# Mutating a minibinder against dihydrofolate reductase

The target was dihydrofolate reductase from Lactobacillales.

Target sequence: MLIYIWAQDERGLVGKDGTLPWRLPNDLKFFKEVTMGQTILMGRKTFEGMGSRLLPGRQTIILTTSSDYIVPGAEVVTNIEEIVEDSRHEDIYVCGGAQVYNLLKNHVELLYCTRIHASFEGDSYFPTEFPWHDFIKVKSLEGEIDEKNLYPHTFEIYERKEGSYDHLA

Starting binder sequence: LFFLIRELRRGIRNAKDEQQRRNLQGMLDDALELVREFREHGHSEEDYIEFVDDIDDIRMELFFYFMQ

Backbone model:
């Protein structure tokens, strides 16, 4: 199954200057809990922005148009059709960036969205043409505010409505 | 540990704006607090394992921070 995991502010912001606009350690903890032992997928720009380092305990797939790109310890794919086919046999967690979310928006079945209830300045957004009307919220958990987690935030899970993706094929 | 603190200090020096600087400073402050608390109160192998795990979480947070 193809799964999205990301965090956004009230306006759908996900980034500024190649970094997060916020620091929210609870979101990192949630990401770790959800993705540990799983297969994750990211774009080449996202991977290189992380210093070209693999996250321990995950199987990593990197999406790029470059056929000669090689990362020891990761799978490199050059087209989304291979990702969609692989997702029929295993869960794949898409971790960004925004372009990758846009490419797979008609194939994703499950969304892990952290909603940060604040507004930030930035330059990278979750795709505005994402088909939200095809999804229903099935779970919501309020994050705890403390001295290190300064922003109100909600961990939300969405499922694609039954049959909504069949007419997109 | 030493590489994490060095990378955080370098990131703070190279920060593009005040918000980025504050975010990275928060990570550095947390790492230094973990070191201080372990030096003052760490007694067991379990305390050491927990300390290493907590430091590794800050390393992961730093990588995650640059994921966008």
């Amino acid at each position: 199954m193809l799964i999205y995991i990301w965090a956004q502010d009230e306006r759908g912001l996900v980034g500024k200057d190649g970094t997060l606009p916020w620091r929210l350690p609870n979101d990192l903890k949630f990401f770790k809990e959800v993705t540990m032992g799983q297969t994750i997928l990211m774009g080449r720009k996202t991977f290189e922005g992380m210093g070209s380092r693999l996250l321990p305990g995950r199987q990593t797939i990197i999406l790029t148009t470059s056929s000669d790109y090689i990362v020891p310890g990761a799978e490199v794919v050059t087209n989304i059709e291979e990702i969609v086919e692989d997702s029929r046999h295993e869960d794949i967690y898409v971790c960004g960036g925004a372009q990758v979310y846009n490419l797979l928006k008609n194939h994703v079945e499950l969304l892990y969205c952290t909603r940060i209830h604040a507004s930030f300045e930035g330059d990278s957004y979750f795709p505005t043409e994402f088909p939200w009307h095809d999804f229903i919220k099935v779970k919501s958990l309020e994050g705890e505010i403390d001295e290190k987690n300064l922003y109100p935030h909600t961990f939300e899970i969405y499922e694609r409505k039954e049959g909504s993706y069949d007419h997109l094929a | 540990l030493f590489f994490l603190i060095r990378e955080l200090r370098r990131g703070i020096r190279n920060a593009k704006d005040e918000q980025q600087r504050r975010n990275l400073q928060g990570m550095l402050d947390d790492a230094l607090e973990l070191v201080r608390e372990f030096r003052e109160h760490g007694h067991s192998e379990e305390d050491y394992i927990e300390f290493v795990d907590d430091i590794d979480d800050i390393r992961m947070e730093l990588f995650f921070y640059f994921m966008q």

All structures and binding effects described here were predicted by computation, and none was measured.

Round 1. Note on D17R+Y65L+F66H+M67S: predicted binding fell sharply. In the starting binder, loop residue D17 paired with target K16. On helix 3, Y65 lay against target T19 and L20, F66 against T19, and M67 against T46 and M50. The variant could not be placed reliably, perhaps because it gave up both a charge pair and hydrophobic surface. The starting sequence remained the working design.

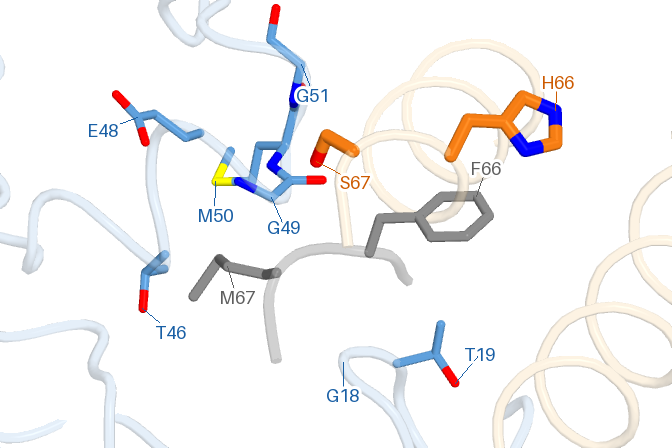
F66H and M67S near target T19, T46 and M50, with the variant laid onto the earlier pose (old side chains gray, new ones orange, target residues blue). In every panel, a dashed line is a polar contact in that particular model; the text goes by what most predictions agree on, which may be fewer bonds.

Round 2. If tested, H43S+M60L+Q68H would be expected to trail the working design. Binder position 43 made no lasting contact either way. Leucine at 60 kept target K32 but exchanged L28 for L55, while histidine at the binder's C-terminus kept L20 and lost V14 and T19. Either change could have contributed, and the set was dropped.

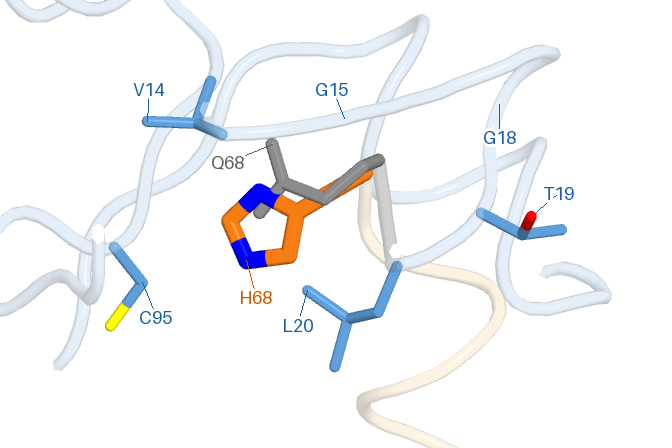
Q68H near target V14, T19 and L20.

Round 3. Against the working design, L1P+M27I+Y65F+Q68H won on predicted affinity and replaced it. Binder position 1 stayed clear of the target, and I27 on helix 2 met target R23 as methionine had. F65 preserved tyrosine's contacts with target T19 and L20, including a backbone-to-backbone hydrogen bond to L20, so the hydroxyl appeared dispensable. H68 now touched both T19 and L20, and binder E7 gained a salt bridge to target R53. No single mutation could be credited.

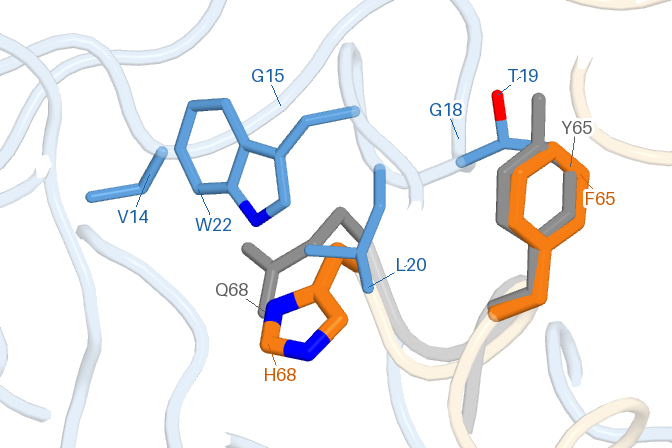
Q68H and Y65F beside target T19, L20 and W22.

Round 4. For E7W+N23P+M60Y+E61Y, modelled binding dropped steeply, and no dependable complex emerged. The set removed the salt bridges from binder E7 to target R53 and from binder E61 to target R23, as well as the hydrogen bond from binder N23 to the target's P21 backbone. Proline may also have distorted helix 2. None was kept.

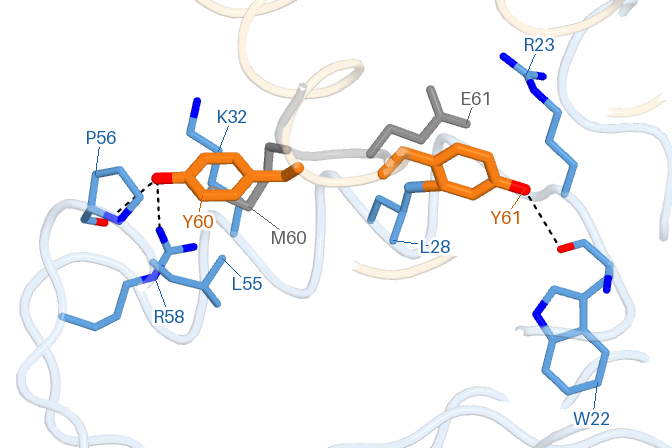
M60Y and E61Y near target R23, L28 and K32.

Round 5. In a test, F63L should come out ahead, according to the prediction, and it joined the working design. Both side chains rested on target R53 and L55, so the contacts did not explain the gain. Leucine is smaller and favors helices, and may simply have fitted this part of helix 3 better.

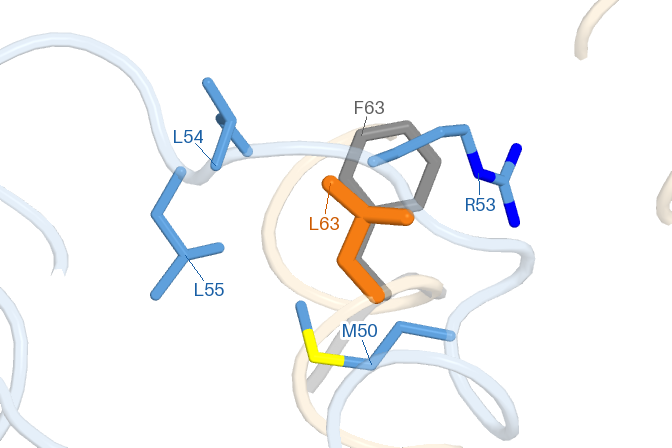
F63L beside target R53 and L55.

Round 6. Compared with the working design, Q19M+D30Y+M60Y+H68Y lost heavily on computed affinity and was discarded. Its position on the target was uncertain. Binder Q19 had hydrogen-bonded to the target's P21 backbone, and binder D30 had paired with target R23 and K148, roles their replacements were ill suited to fill. Tyrosine may also have crowded the space that flexible M60 occupied among target L28, F31, K32 and R58.

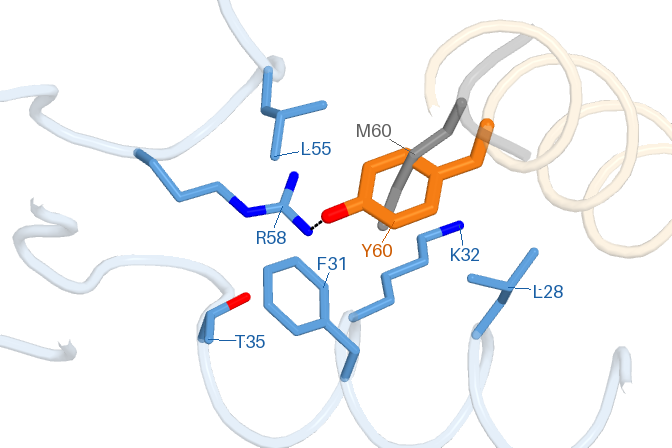
M60Y among target L28, F31, K32 and R58.

Round 7. Note on D30S: predicted binding went down a long way. On helix 2, the binder's aspartate had formed salt bridges with target R23 and K148, whereas serine managed only a hydrogen bond to R23. Because the mutation came alone, it was good evidence that this cationic patch favored a negative charge. D30 stayed.

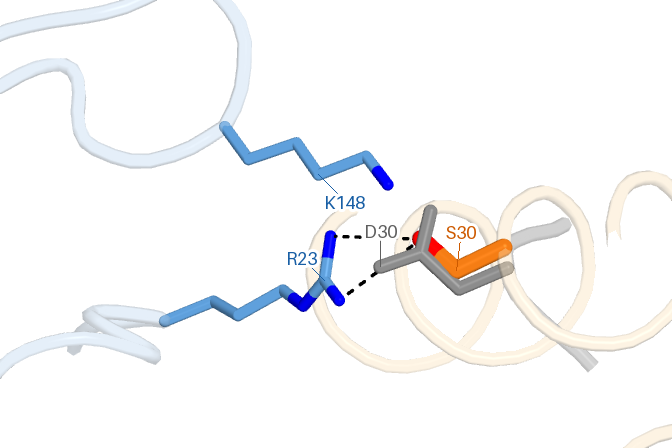
D30S beside target R23 and K148.

Round 8. If Q19L+I27D+D57K+F66Q were tested, it would be expected to finish far behind. With no trustworthy placement, only the old contacts offered clues. D57K put a positive charge where the binder had paired with target K32, and Q19L removed a hydrogen-bonding group. I27D and F66Q made hydrophobic contacts with target R23 and T19 polar. The set was rejected.

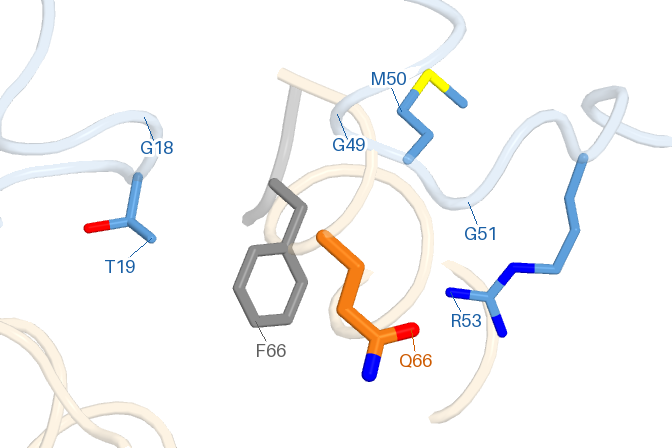
F66Q near target T19 and M50, with the variant laid onto the earlier pose.

Round 9. Against the working design, F65W lost by a wide margin in predicted affinity. Tryptophan retained the contacts with target T19 and L20 and the backbone hydrogen bond, and binder F66 even gained target M50. The contacts therefore left the loss unexplained, although the larger ring may have strained the fit. F65 was retained.

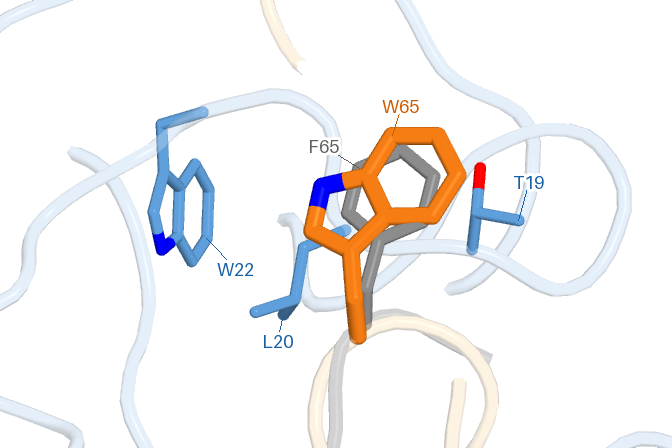
F65W beside target T19, L20 and W22.

Round 10. With E61Q+F65L+H68F, computed binding fell greatly, and the binder could not be positioned with confidence. Glutamine removed the charge that paired with target R23, while the other mutations reshaped side chains lying against target T19 and L20. Their effects could not be separated, and none was adopted.

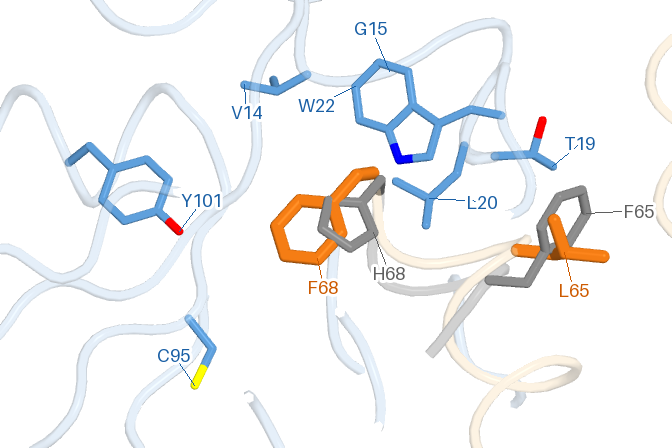
H68F and F65L near target V14, T19 and L20.

Round 11. Put to a test, D30W+F64L+F65M was predicted to land far behind, and it was set aside. Binder W30 only grazed target R23 and K148, forfeiting the salt bridges. L64 kept target L28 and F31 but traded L20 for L55, and M65 kept its backbone bond while losing its packing against T19 and L20. Given round 7, the missing charge was a likely contributor.

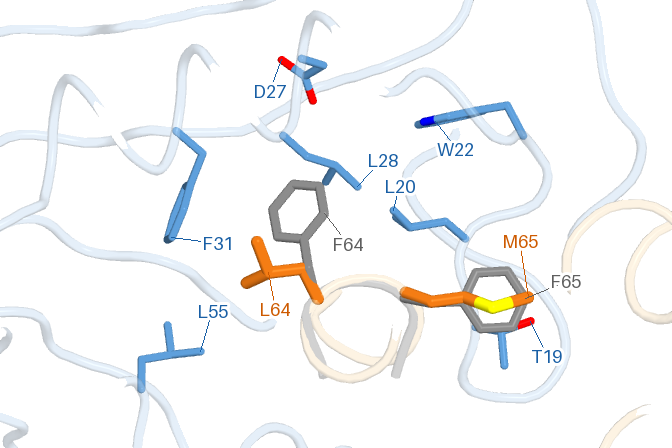
F64L and F65M near target L20, L28 and F31.

Round 12. Measured against the working design's prediction, I27M roughly tied on affinity. Either side chain lay against target R23, suggesting that both hydrophobic shapes suited the arginine's aliphatic stem. Binder M60 shifted from target L28 and K32 to P56 with little apparent net effect. I27 remained.

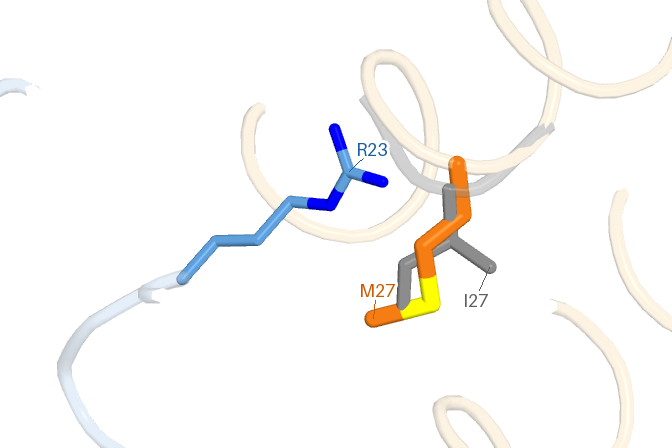
I27M beside target R23.

Round 13. Note on D53E+R59E+F64V: predicted binding went up, and all three entered the working design. Binder positions 53 and 59 had no persistent target contact before or after. V64 kept target L28 and F31 but released L20, while binder D57 and M67 gained packing with target K32 and T46. A smaller side chain may have let helix 3 settle closer, or the added negative charge may have suited nearby basic residues; neither idea was isolated.

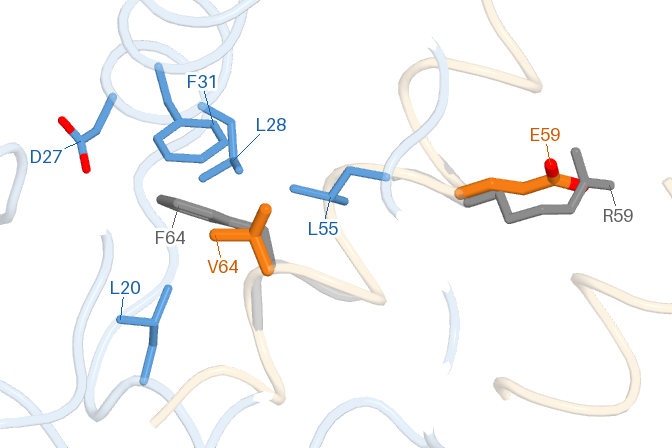
F64V and R59E with target L20, L28 and F31.

Round 14. If tested, N23D+L63D+M67Y should fall far short, by the prediction, which gave no reliable binding arrangement. Aspartate at 23 could not donate asparagine's hydrogen bond to the target's P21 backbone, and at 63 it put charge beside hydrophobic target L55. Tyrosine may have been too rigid for M67's place among target T46, M50 and C95. The set was dropped.

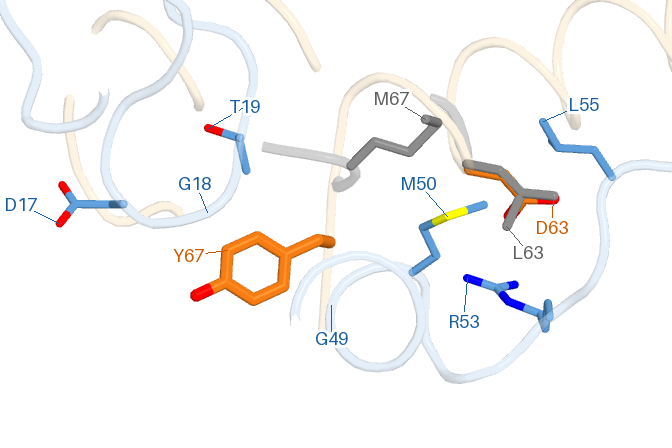
M67Y and L63D near target M50, R53 and L55, with the variant laid onto the earlier pose.

Round 15. Against the working design, E61Q lost on predicted affinity. Glutamine still touched target L28, but the salt bridge to target R23 disappeared. Since the two side chains are similar in size, charge was the likely difference, and E61 stayed.

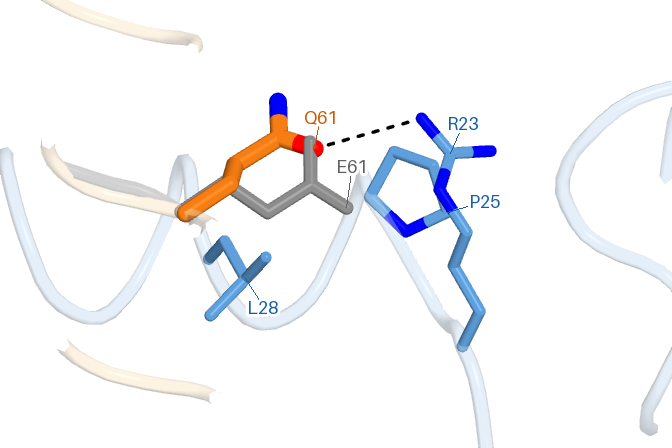
E61Q near target R23, P25 and L28.

Round 16. For E33K+E61N+M67H, modelled binding declined steeply, with no credible placement. E33K reversed a binder charge paired with target K148, E61N removed one paired with target R23, and M67H put a polar ring in methionine's place. Any of these could have hurt, and none was carried forward.

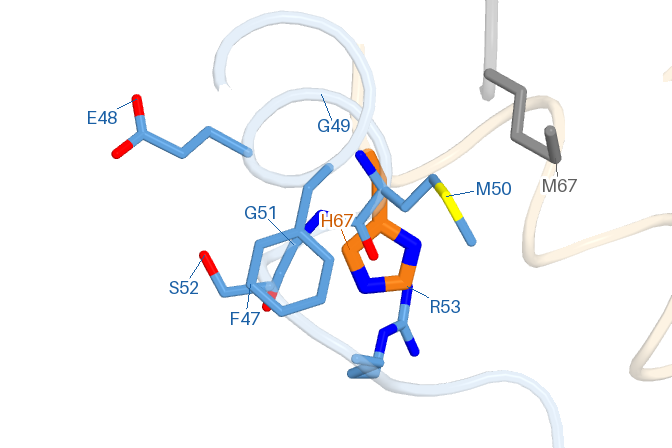
M67H near target G49, M50 and R53, with the variant laid onto the earlier pose.

Round 17. Were E7S+F65Y+F66L+M67Q tested, it would be expected to rank far below the working design. The complex was again uncertain. The binder gave up the charge facing target R53 and altered its neighboring contacts with target T19, L20 and M50. The starting design had accommodated Y65, so tyrosine alone seemed an unlikely explanation. The set was rejected.

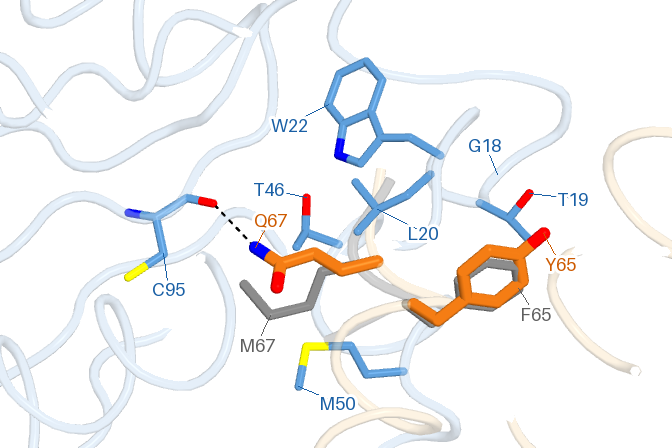
F65Y and M67Q near target T19, L20, T46 and M50.

The best design was the one from round 13, carrying L1P+M27I+D53E+R59E+F63L+F64V+Y65F+Q68H. It was predicted to bind far better than the start, with a confidently modelled interface.

Final binder sequence: PFFLIRELRRGIRNAKDEQQRRNLQGILDDALELVREFREHGHSEEDYIEFVEDIDDIEMELLVFFMH

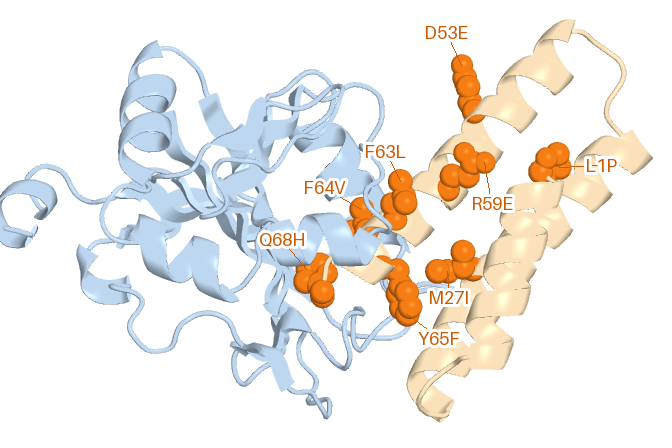
The final complex, with the target pale blue, the binder pale orange and side chains that differ from the start as orange spheres.

The predictions favored a binder that met this target's basic residues with acids. The clearest cases were binder D30, facing target R23 and K148, and binder E61, facing R23. Binder E7, E33 and D57 paired with target R53, K148 and K32, although they were never mutated alone. Binder Q19 and N23 supplied hydrogen bonds to the target's P21 backbone.

On helix 3, the predictions favored moderately sized hydrophobic side chains: M60 against target L28 and K32, L63 against R53 and L55, V64 against L28 and F31, and M67 against T46, M50 and C95. Binder F65, F66 and H68 covered the target's T19 and L20 loop, with F65 also bonding through its backbone. Of these choices, only leucine over phenylalanine at 63 and phenylalanine over tryptophan at 65 were isolated. The predictions argued against neutralizing D30 or E61 and against enlarging F65 to tryptophan. More tentatively, they disfavored polar or bulky replacements for M67, which appeared only in combination with other mutations.